# A nanobody on serine acetyltransferase: reading the interface one mutation at a time

## The surface under the nanobody

The patch this nanobody covers is mixed: greasy and aromatic residues in the middle, with lysines, an arginine, an aspartate and asparagines around them. It belongs to serine acetyltransferase from the *Acinetobacter calcoaceticus/baumannii* complex, an enzyme of cysteine biosynthesis. Every structure and outcome below was computed, not measured in a laboratory.

Target sequence: MFQYIKSDLYRYYGKVSILLFLKCYFLNRGFNYTVWLRLASSQGVLSKFARLILARKTFKTGIDINYKAKIGYGLYIGHGGPLIINGSATIGNNCNFSQFTTIGSLSNRAAIIED

Starting nanobody: QVQLQESGGGLVQAGGSLRLSCAASGSLFGLLYMGWYRQAPGKQRELVAAIARGGDTGYANSVKGRFTISRDNAANTVYLQMNSLKPEDTAVYYCNVVLRRGENRYDFYWGQGTQVTVSS

Modelled complex:
Amino acid sequence: MFQYIKSDLYRYYGKVSILLFLKCYFLNRGFNYTVWLRLASSQGVLSKFARLILARKTFKTGIDINYKAKIGYGLYIGHGGPLIINGSATIGNNCNFSQFTTIGSLSNRAAIIED
Amino acid sequence: QVQLQESGGGLVQAGGSLRLSCAASGSLFGLLYMGWYRQAPGKQRELVAAIARGGDTGYANSVKGRFTISRDNAANTVYLQMNSLKPEDTAVYYCNVVLRRGENRYDFYWGQGTQVTVSS
């Protein structure tokens, strides 16, 4: 779980530190959402709370990534805003998503995306 | 059922402005976002701008700084202010409403489209 969050942060700055985490978390709504997504997908004690937080952020931002989607390391969401990823999706490592992307939910087919 | 009524298209000279409107009626329970797509002849439909239920906005890079999306929550109406129009902005513009009905369940509603033509 923490390795995923570190890998995601790396995509924004090319390095990882506590200060960069705090900056990205509070300044980039895509990364902010990704942190809670990784927590919601984990088996940790906070996963149920993280799912509640994700649900509220979905309507604030228009980002709706199902926590059941299998998403590799280094997820990058370039802009906040509309993005839909179905729970059946499998997403590879180091994928970039621009805003206004819809994956998997309309055709009931998993999308495999690698950068 | 959701009905969308679009207005505001037309012919304009390059550098000019247009304002598109889209009024949504019916049940909007689960509203995720409202927005605008466009499709030029021979091209795929592309997203132009969107505004989420909670107010966050997003824009295609090609229109950022020139187009502004806004919403009148009381009237369930979304507006697209298009300034500094260029001939490459010529397309049919479609209003779009996306409702989240449940986990992995979405309803997509589309307007009939309004033509925007930018002459040089």

Residues are numbered straight along each chain, not by an antibody scheme.

In the starting model, the binder's L32 (CDR1) lay against the target's T58, F59, G62 and I84. From CDR2, D56 formed salt bridges with R29 and K60. From CDR3, R100 paired with D64, E103 with K68, and N104 hydrogen-bonded around N86. Each mutant below changed two binder residues of the parent, the best design so far.

## CDR1 and the arginines near F59

The first mutant was L32N + Y33V, both in CDR1. It was much less likely to bind, by the model. In the parent, L32 sat among T58, F59, G62 and I84, while Y33 rested on P82. The model settled on no reliable placement for the mutant, so its new contacts can't be read. Polar asparagine probably suits that greasy spot poorly, but the pair doesn't show which mutation mattered more. The parent stayed.

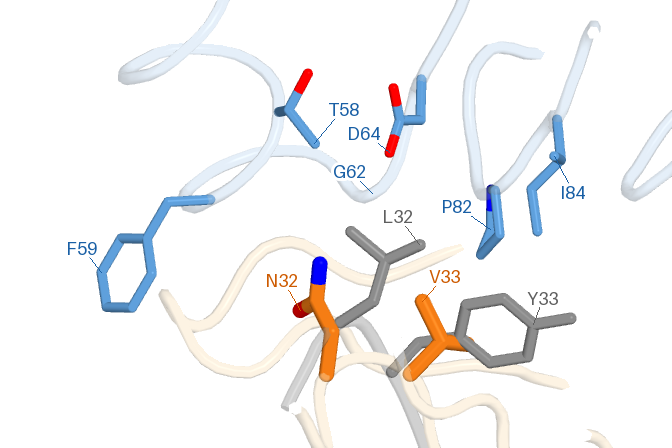
L32N and Y33V beside target residues T58, F59, P82 and I84, with the old side chains in gray, the new ones in orange and the target in blue. Dashes in these pictures mark polar contacts in a single prediction; the text follows the consensus of the predictions, so the two can differ.

Next came R53L in CDR2 with R100N in CDR3. Predicted binding was reduced, and the parent was kept. L53 still lay against F59, as R53 had. N100 kept a hydrogen bond to D64 but lost the salt bridge and the packing on F59 and D64, plausibly because asparagine is shorter and uncharged. L32 also lost its packing on T58 and F59.

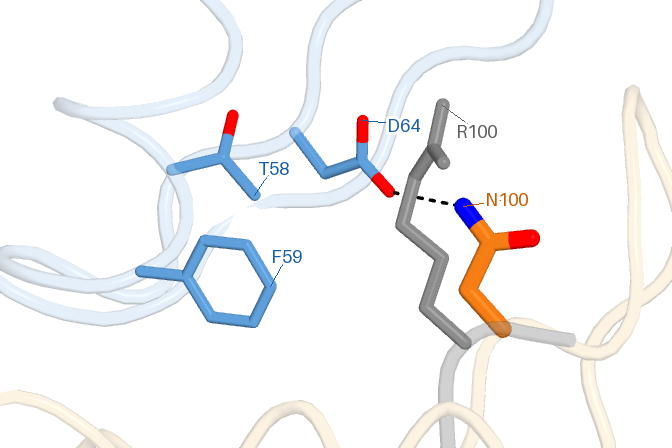
R100N beside target residues T58, F59 and D64.

L32V + G58A paired a CDR1 mutation with one in CDR2. This mutant was less likely to bind, by the model, and was not carried forward. V32 kept only G62 of the four residues L32 had packed against, as might be expected of a smaller side chain. A58 merely grazed R29, G81, P82 and Q99, where G58 had grazed F100. N104's side-chain hydrogen bond to N86 gave way to one from its backbone.

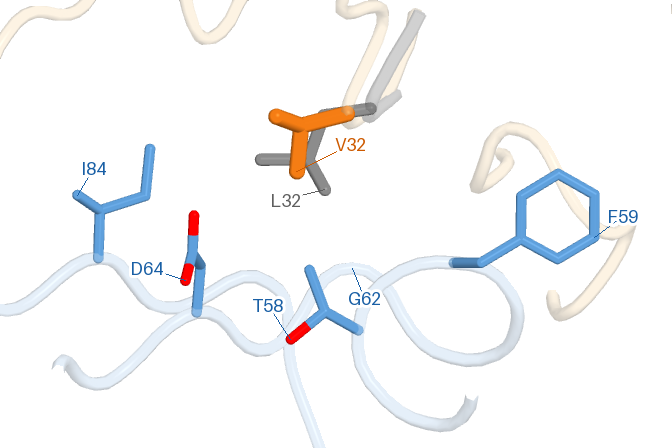
L32V beside target residues T58, F59, G62 and I84.

## CDR2 and the charged residues of CDR3

D56S + E103I replaced two acidic residues, one in CDR2 and one in CDR3. Predicted binding was greatly reduced, leaving the parent in place. D56 had bridged R29 and K60 and packed on T61; E103 had paired with K68 and hydrogen-bonded to N66. No dependable pose emerged for the mutant. Removing two negative charges that faced basic residues is a likely cause, though the two losses can't be separated.

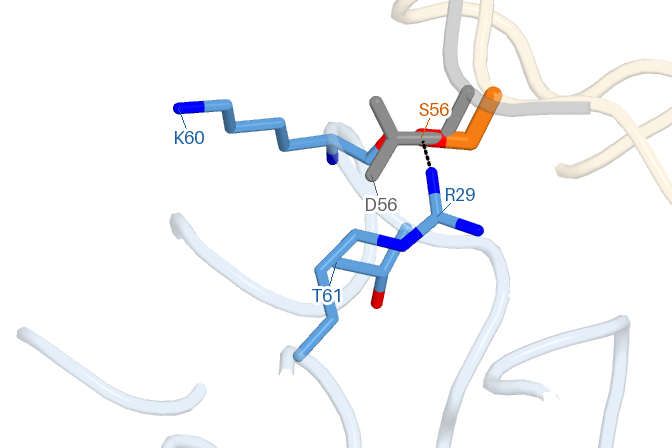
D56S beside target residues R29, K60 and T61.

G54Y + Y59E fell entirely within CDR2. Predicted binding was improved, and this mutant became the parent. G54 had offered only a backbone-to-backbone hydrogen bond with F59. Y54 kept it, packed on F59 and K60, and added a hydrogen bond from its own backbone to K60. The larger aromatic side chain probably helped by covering more surface. E59 kept the backbone hydrogen bond to Q99 that Y59 had made, and R53 gained a backbone pairing with F59. The two mutations were not tested apart.

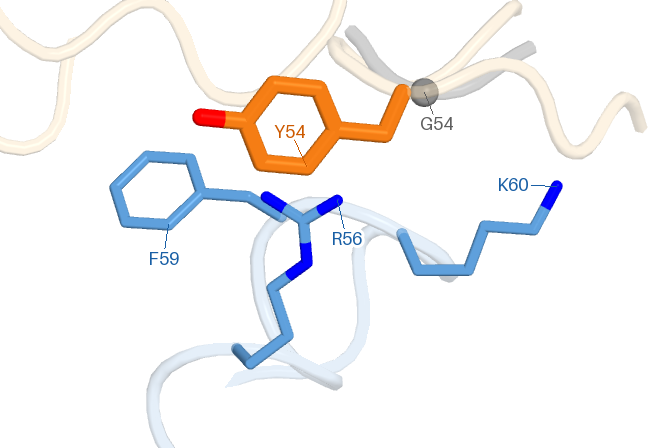
G54Y beside target residues R56, F59 and K60.

G55S + R100P touched CDR2 and CDR3. The mutant was much less likely to bind, by the model, so the parent remained. G55 had only brushed K60, while R100 packed on F59 and D64 and held the salt bridge to D64. The mutant's pose was too uncertain to read. Proline has no charge to offer D64, which may account for part of the drop; the share due to G55S is unknown.

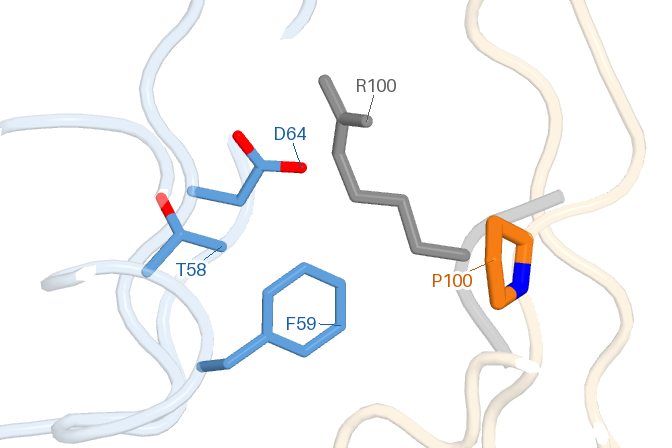
R100P, laid onto the parent's pose, beside target residues T58, F59 and D64.

## The CDR2 tip, CDR1 and the N86 corner

Y54F + N104Y changed the CDR2 tip and a CDR3 residue. Predicted binding was reduced, and the parent stood. F54 kept every contact listed for Y54. Y104 packed on N86 and G87 but lost N104's hydrogen bonds to N66, N86 and the backbone of G87. Those losses are the clearest visible difference, although an effect from Y54F can't be excluded.

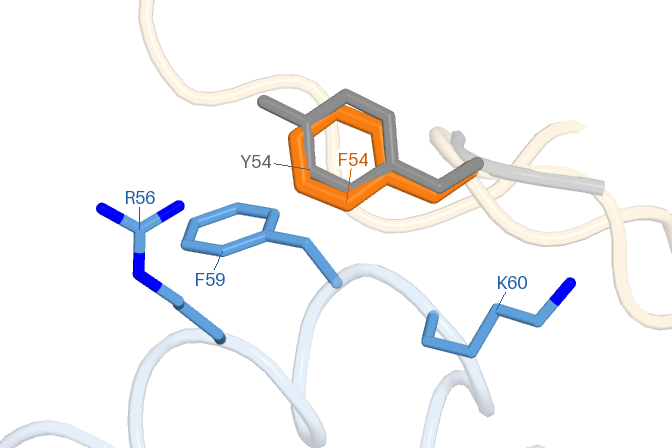
Y54F beside target residues R56, F59 and K60.

F29S + Y33T returned to CDR1. This mutant was more likely to bind, by the model, and became the new parent. Position 29 had no steady target contact before or after, and T33 packed on P82 as Y33 had. Elsewhere, F108 gained packing on I84, while A50 lost packing on P82 and E59 lost its backbone hydrogen bond to Q99. With gains and losses this mixed, the contacts don't explain the improvement.

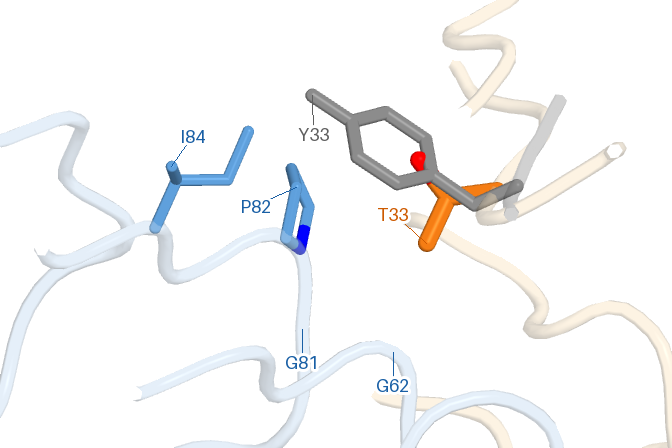
Y33T beside target residues G62, G81, P82 and I84.

T57N + N104I joined a CDR2 mutation to one in CDR3. The result was reduced predicted binding and no change of parent. N57 preserved the backbone hydrogen bond to R29. At 104, the parent's asparagine had hydrogen-bonded to N86 and the backbone of G87; I104 only grazed N86, in keeping with a side chain that can't hydrogen-bond. D56 also lost its packing on T61.

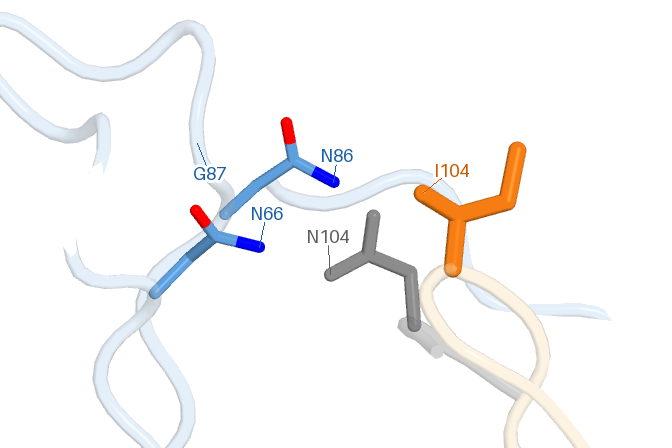
N104I beside target residues N66, N86 and G87.

Y54G + N104G put glycine at both positions. The mutant was less likely to bind, by the model, and the parent held its place. G54 kept the backbone pairing with F59 but lost the packing on F59 and K60 and the backbone hydrogen bond to K60. G104 kept only a light touch on N86, and L47, in the framework, came away from P82. Glycine has no side chain to fill either place, a probable reason for the drop.

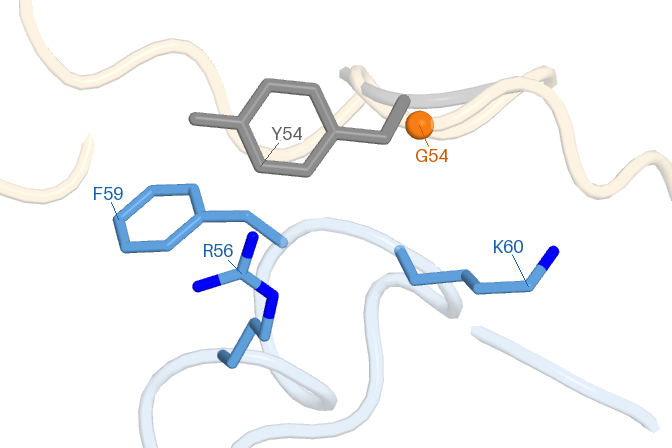
Y54G beside target residues R56, F59 and K60.

## The middle of CDR2 and the I84 side of CDR3

R53V + E59H were both CDR2 mutations. Predicted binding was greatly reduced, and the parent was retained. V53 still packed on F59 but lost R53's backbone pairing with it. H59 brushed F100, where E59 had had no steady contact, and A50 regained packing on P82. These modest shifts don't account for so large a drop.

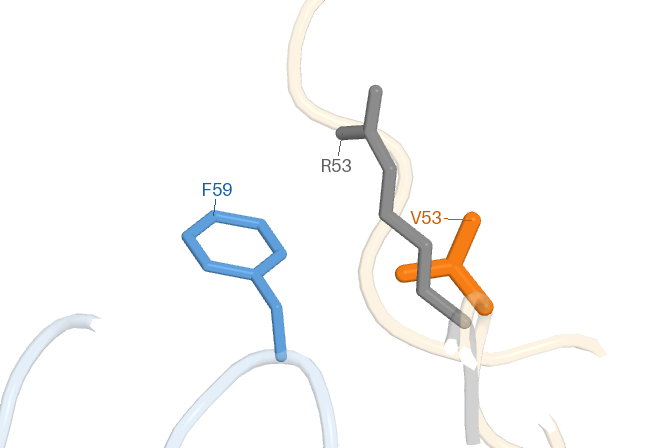
R53V beside target residue F59.

N104K + F108L both lay in CDR3. By the model, this mutant was less likely to bind, and it was set aside. K104 lost the contacts with N86 and G87 and only skimmed the target's L106. Lysine can hydrogen-bond too, so being polar was evidently not enough here; its length and charge may fit poorly. L108 lost F108's packing on I84.

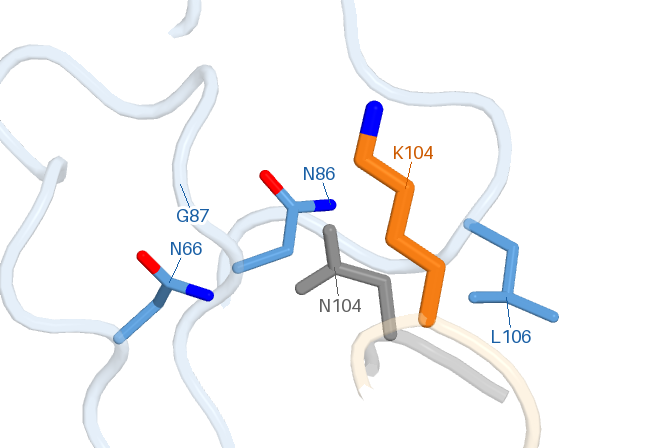
N104K beside target residues N66, N86, G87 and L106.

Y54F + Y106R again paired the CDR2 tip with CDR3. Predicted binding was reduced, with the parent unchanged. F54 once more kept all of Y54's listed contacts. R106 exchanged Y106's hydrogen bond to D64 for a salt bridge and still packed on I84. Yet R100 lost packing on D64, E103 its hydrogen bond to N66, and N104 its packing on N86. The new charge pair apparently didn't make up for these losses.

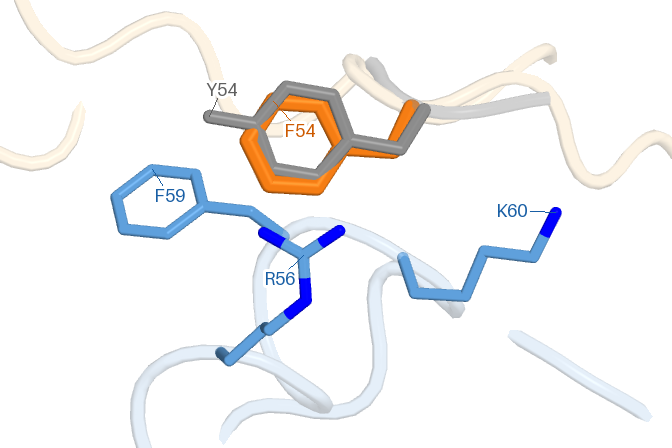
Y54F, from the mutant that also carried Y106R, beside target residues R56, F59 and K60.

D56S + E103L replaced the same two acidic residues as before, now with leucine at 103. The mutant was much less likely to bind, by the model, and the parent stayed. S56 kept only a side-chain hydrogen bond to the backbone of K60, losing the salt bridge to K60 and the packing on K60 and T61. L103 grazed N66 and lost the salt bridge to K68. Two neutral side chains facing two lysines offer a reasonable explanation. R53 and Y54 each lost a backbone hydrogen bond as well.

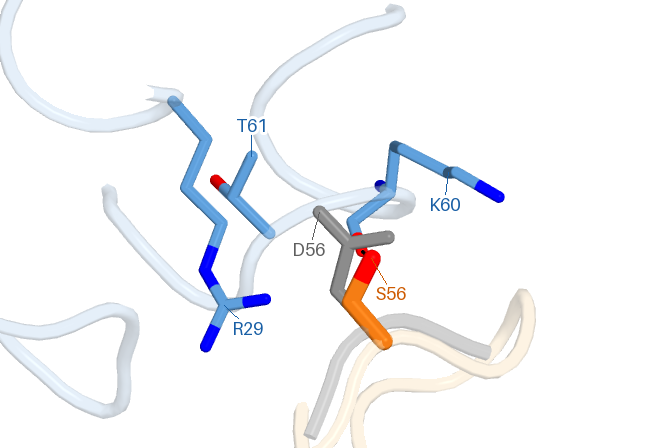
D56S, from the mutant that also carried E103L, beside target residues R29, K60 and T61.

## From the CDR2 tip to position 104

Y54W + N104R introduced two larger side chains. Predicted binding was greatly reduced, and the parent was kept. Y54 had packed on F59 and K60, and N104 had held N86 and G87. The model gave no trustworthy pose for the mutant. Extra bulk may be hard to fit, but nothing here says at which position.

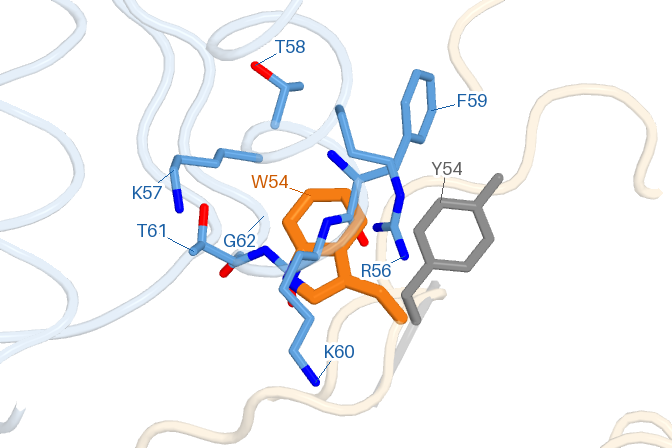
Y54W, laid onto the parent's pose, beside target residues R56, F59 and K60.

A50M + R53F enlarged one CDR2 side chain and made another aromatic. This mutant was much less likely to bind, by the model, so the parent continued. A50 had only skimmed G81 and P82, while R53 packed on F59 and paired with its backbone. Again the placement was unreliable, and the contacts offer no explanation.

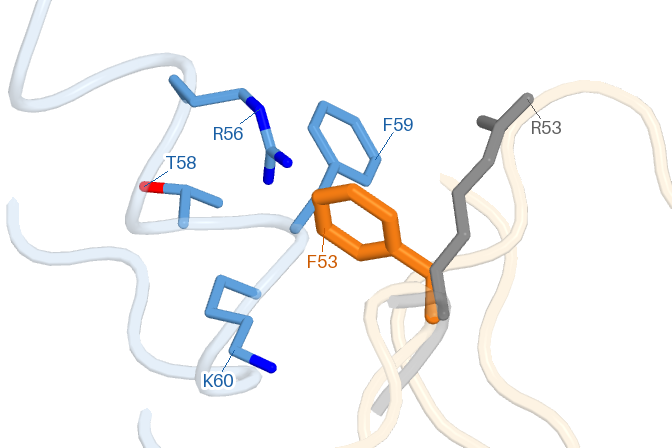
R53F, laid onto the parent's pose, beside target residues R56, T58, F59 and K60.

L31F + N104L combined CDR1 and CDR3. Predicted binding was greatly reduced, and the mutant was dropped. F31 brushed F59 just as L31 had. L104 still packed on N86 but lost the hydrogen bonds to N86 and the backbone of G87, as expected of a purely greasy side chain. R100 also lost its packing on F59.

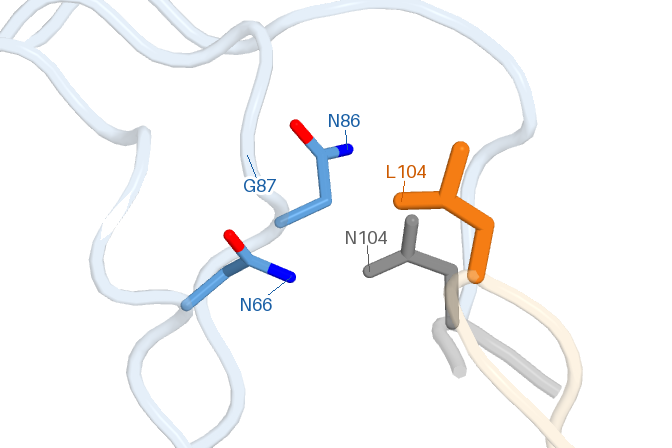
N104L beside target residues N66, N86 and G87.

G58S + N104D changed CDR2 and CDR3 together. Predicted binding was improved, and the mutant replaced its parent. G58 had only grazed R29 and F100; S58 hydrogen-bonded to R29 and to the backbone of G81, and packed on F100. D104 kept the packing on N86 and the hydrogen bond to the backbone of G87, and exchanged the one to N86 for one to N66. The new polar contacts of S58 probably contributed, but the two mutations weren't separated.

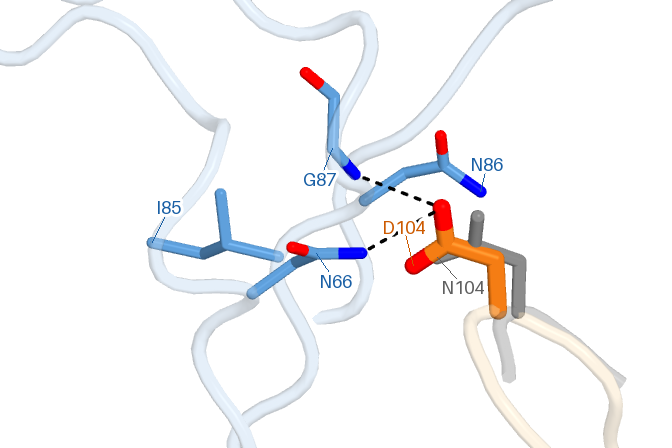
N104D beside target residues N66, I85, N86 and G87.

This last mutant was the best design overall, and its predicted binding was far better than the starting nanobody's. It carries F29S, Y33T, G54Y, G58S, Y59E and N104D.

Final nanobody: QVQLQESGGGLVQAGGSLRLSCAASGSLSGLLTMGWYRQAPGKQRELVAAIARYGDTSEANSVKGRFTISRDNAANTVYLQMNSLKPEDTAVYYCNVVLRRGEDRYDFYWGQGTQVTVSS

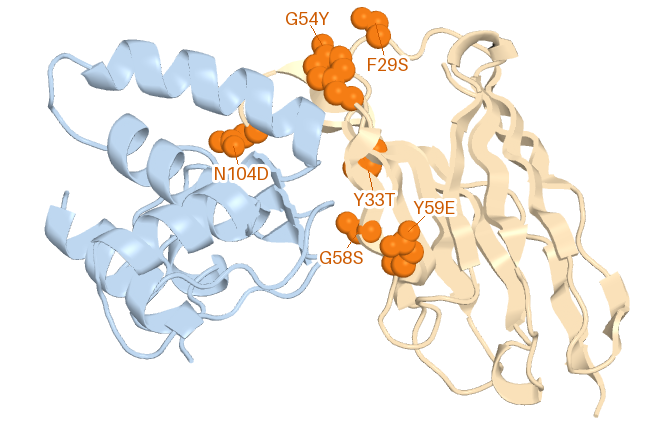
The whole final complex, with the target in pale blue, the nanobody in pale orange and the side chains that differ from the start as orange spheres.

## What this surface asks of a binder

The predictions favor a greasy side chain of leucine's size at binder position 32, against T58, F59, G62 and I84. Asparagine and valine there both appeared in weaker mutants. Position 33 is more forgiving: threonine served in an improved design.

In CDR2, they favor tyrosine at 54, over F59 and K60. Phenylalanine, glycine and tryptophan all came with reduced predictions, though always beside a second mutation. Arginine looks best kept at 53: leucine and valine still packed on F59, yet their mutants fared worse. Serine at 58 suits the polar surroundings of R29 and G81.

Charge should match charge. The predictions favor D56 facing R29 and K60, E103 facing K68, and R100 facing D64. Neutral replacements did poorly at all three, although D56 and E103 were only ever changed together.

Position 104 favors a short side chain able to hydrogen-bond near N66, N86 and G87: asparagine or aspartate. Tyrosine, isoleucine, glycine, lysine, arginine and leucine all appeared in weaker mutants, each with a partner that may share the blame. Nearby, Y106 and F108 look worth keeping, on the evidence of one paired test each.

What to avoid, then, is losing a charge that faces its opposite, putting greasy or bulky side chains at 104, and trimming the side chains that cover F59. All of this remains a set of predictions until the binding is measured.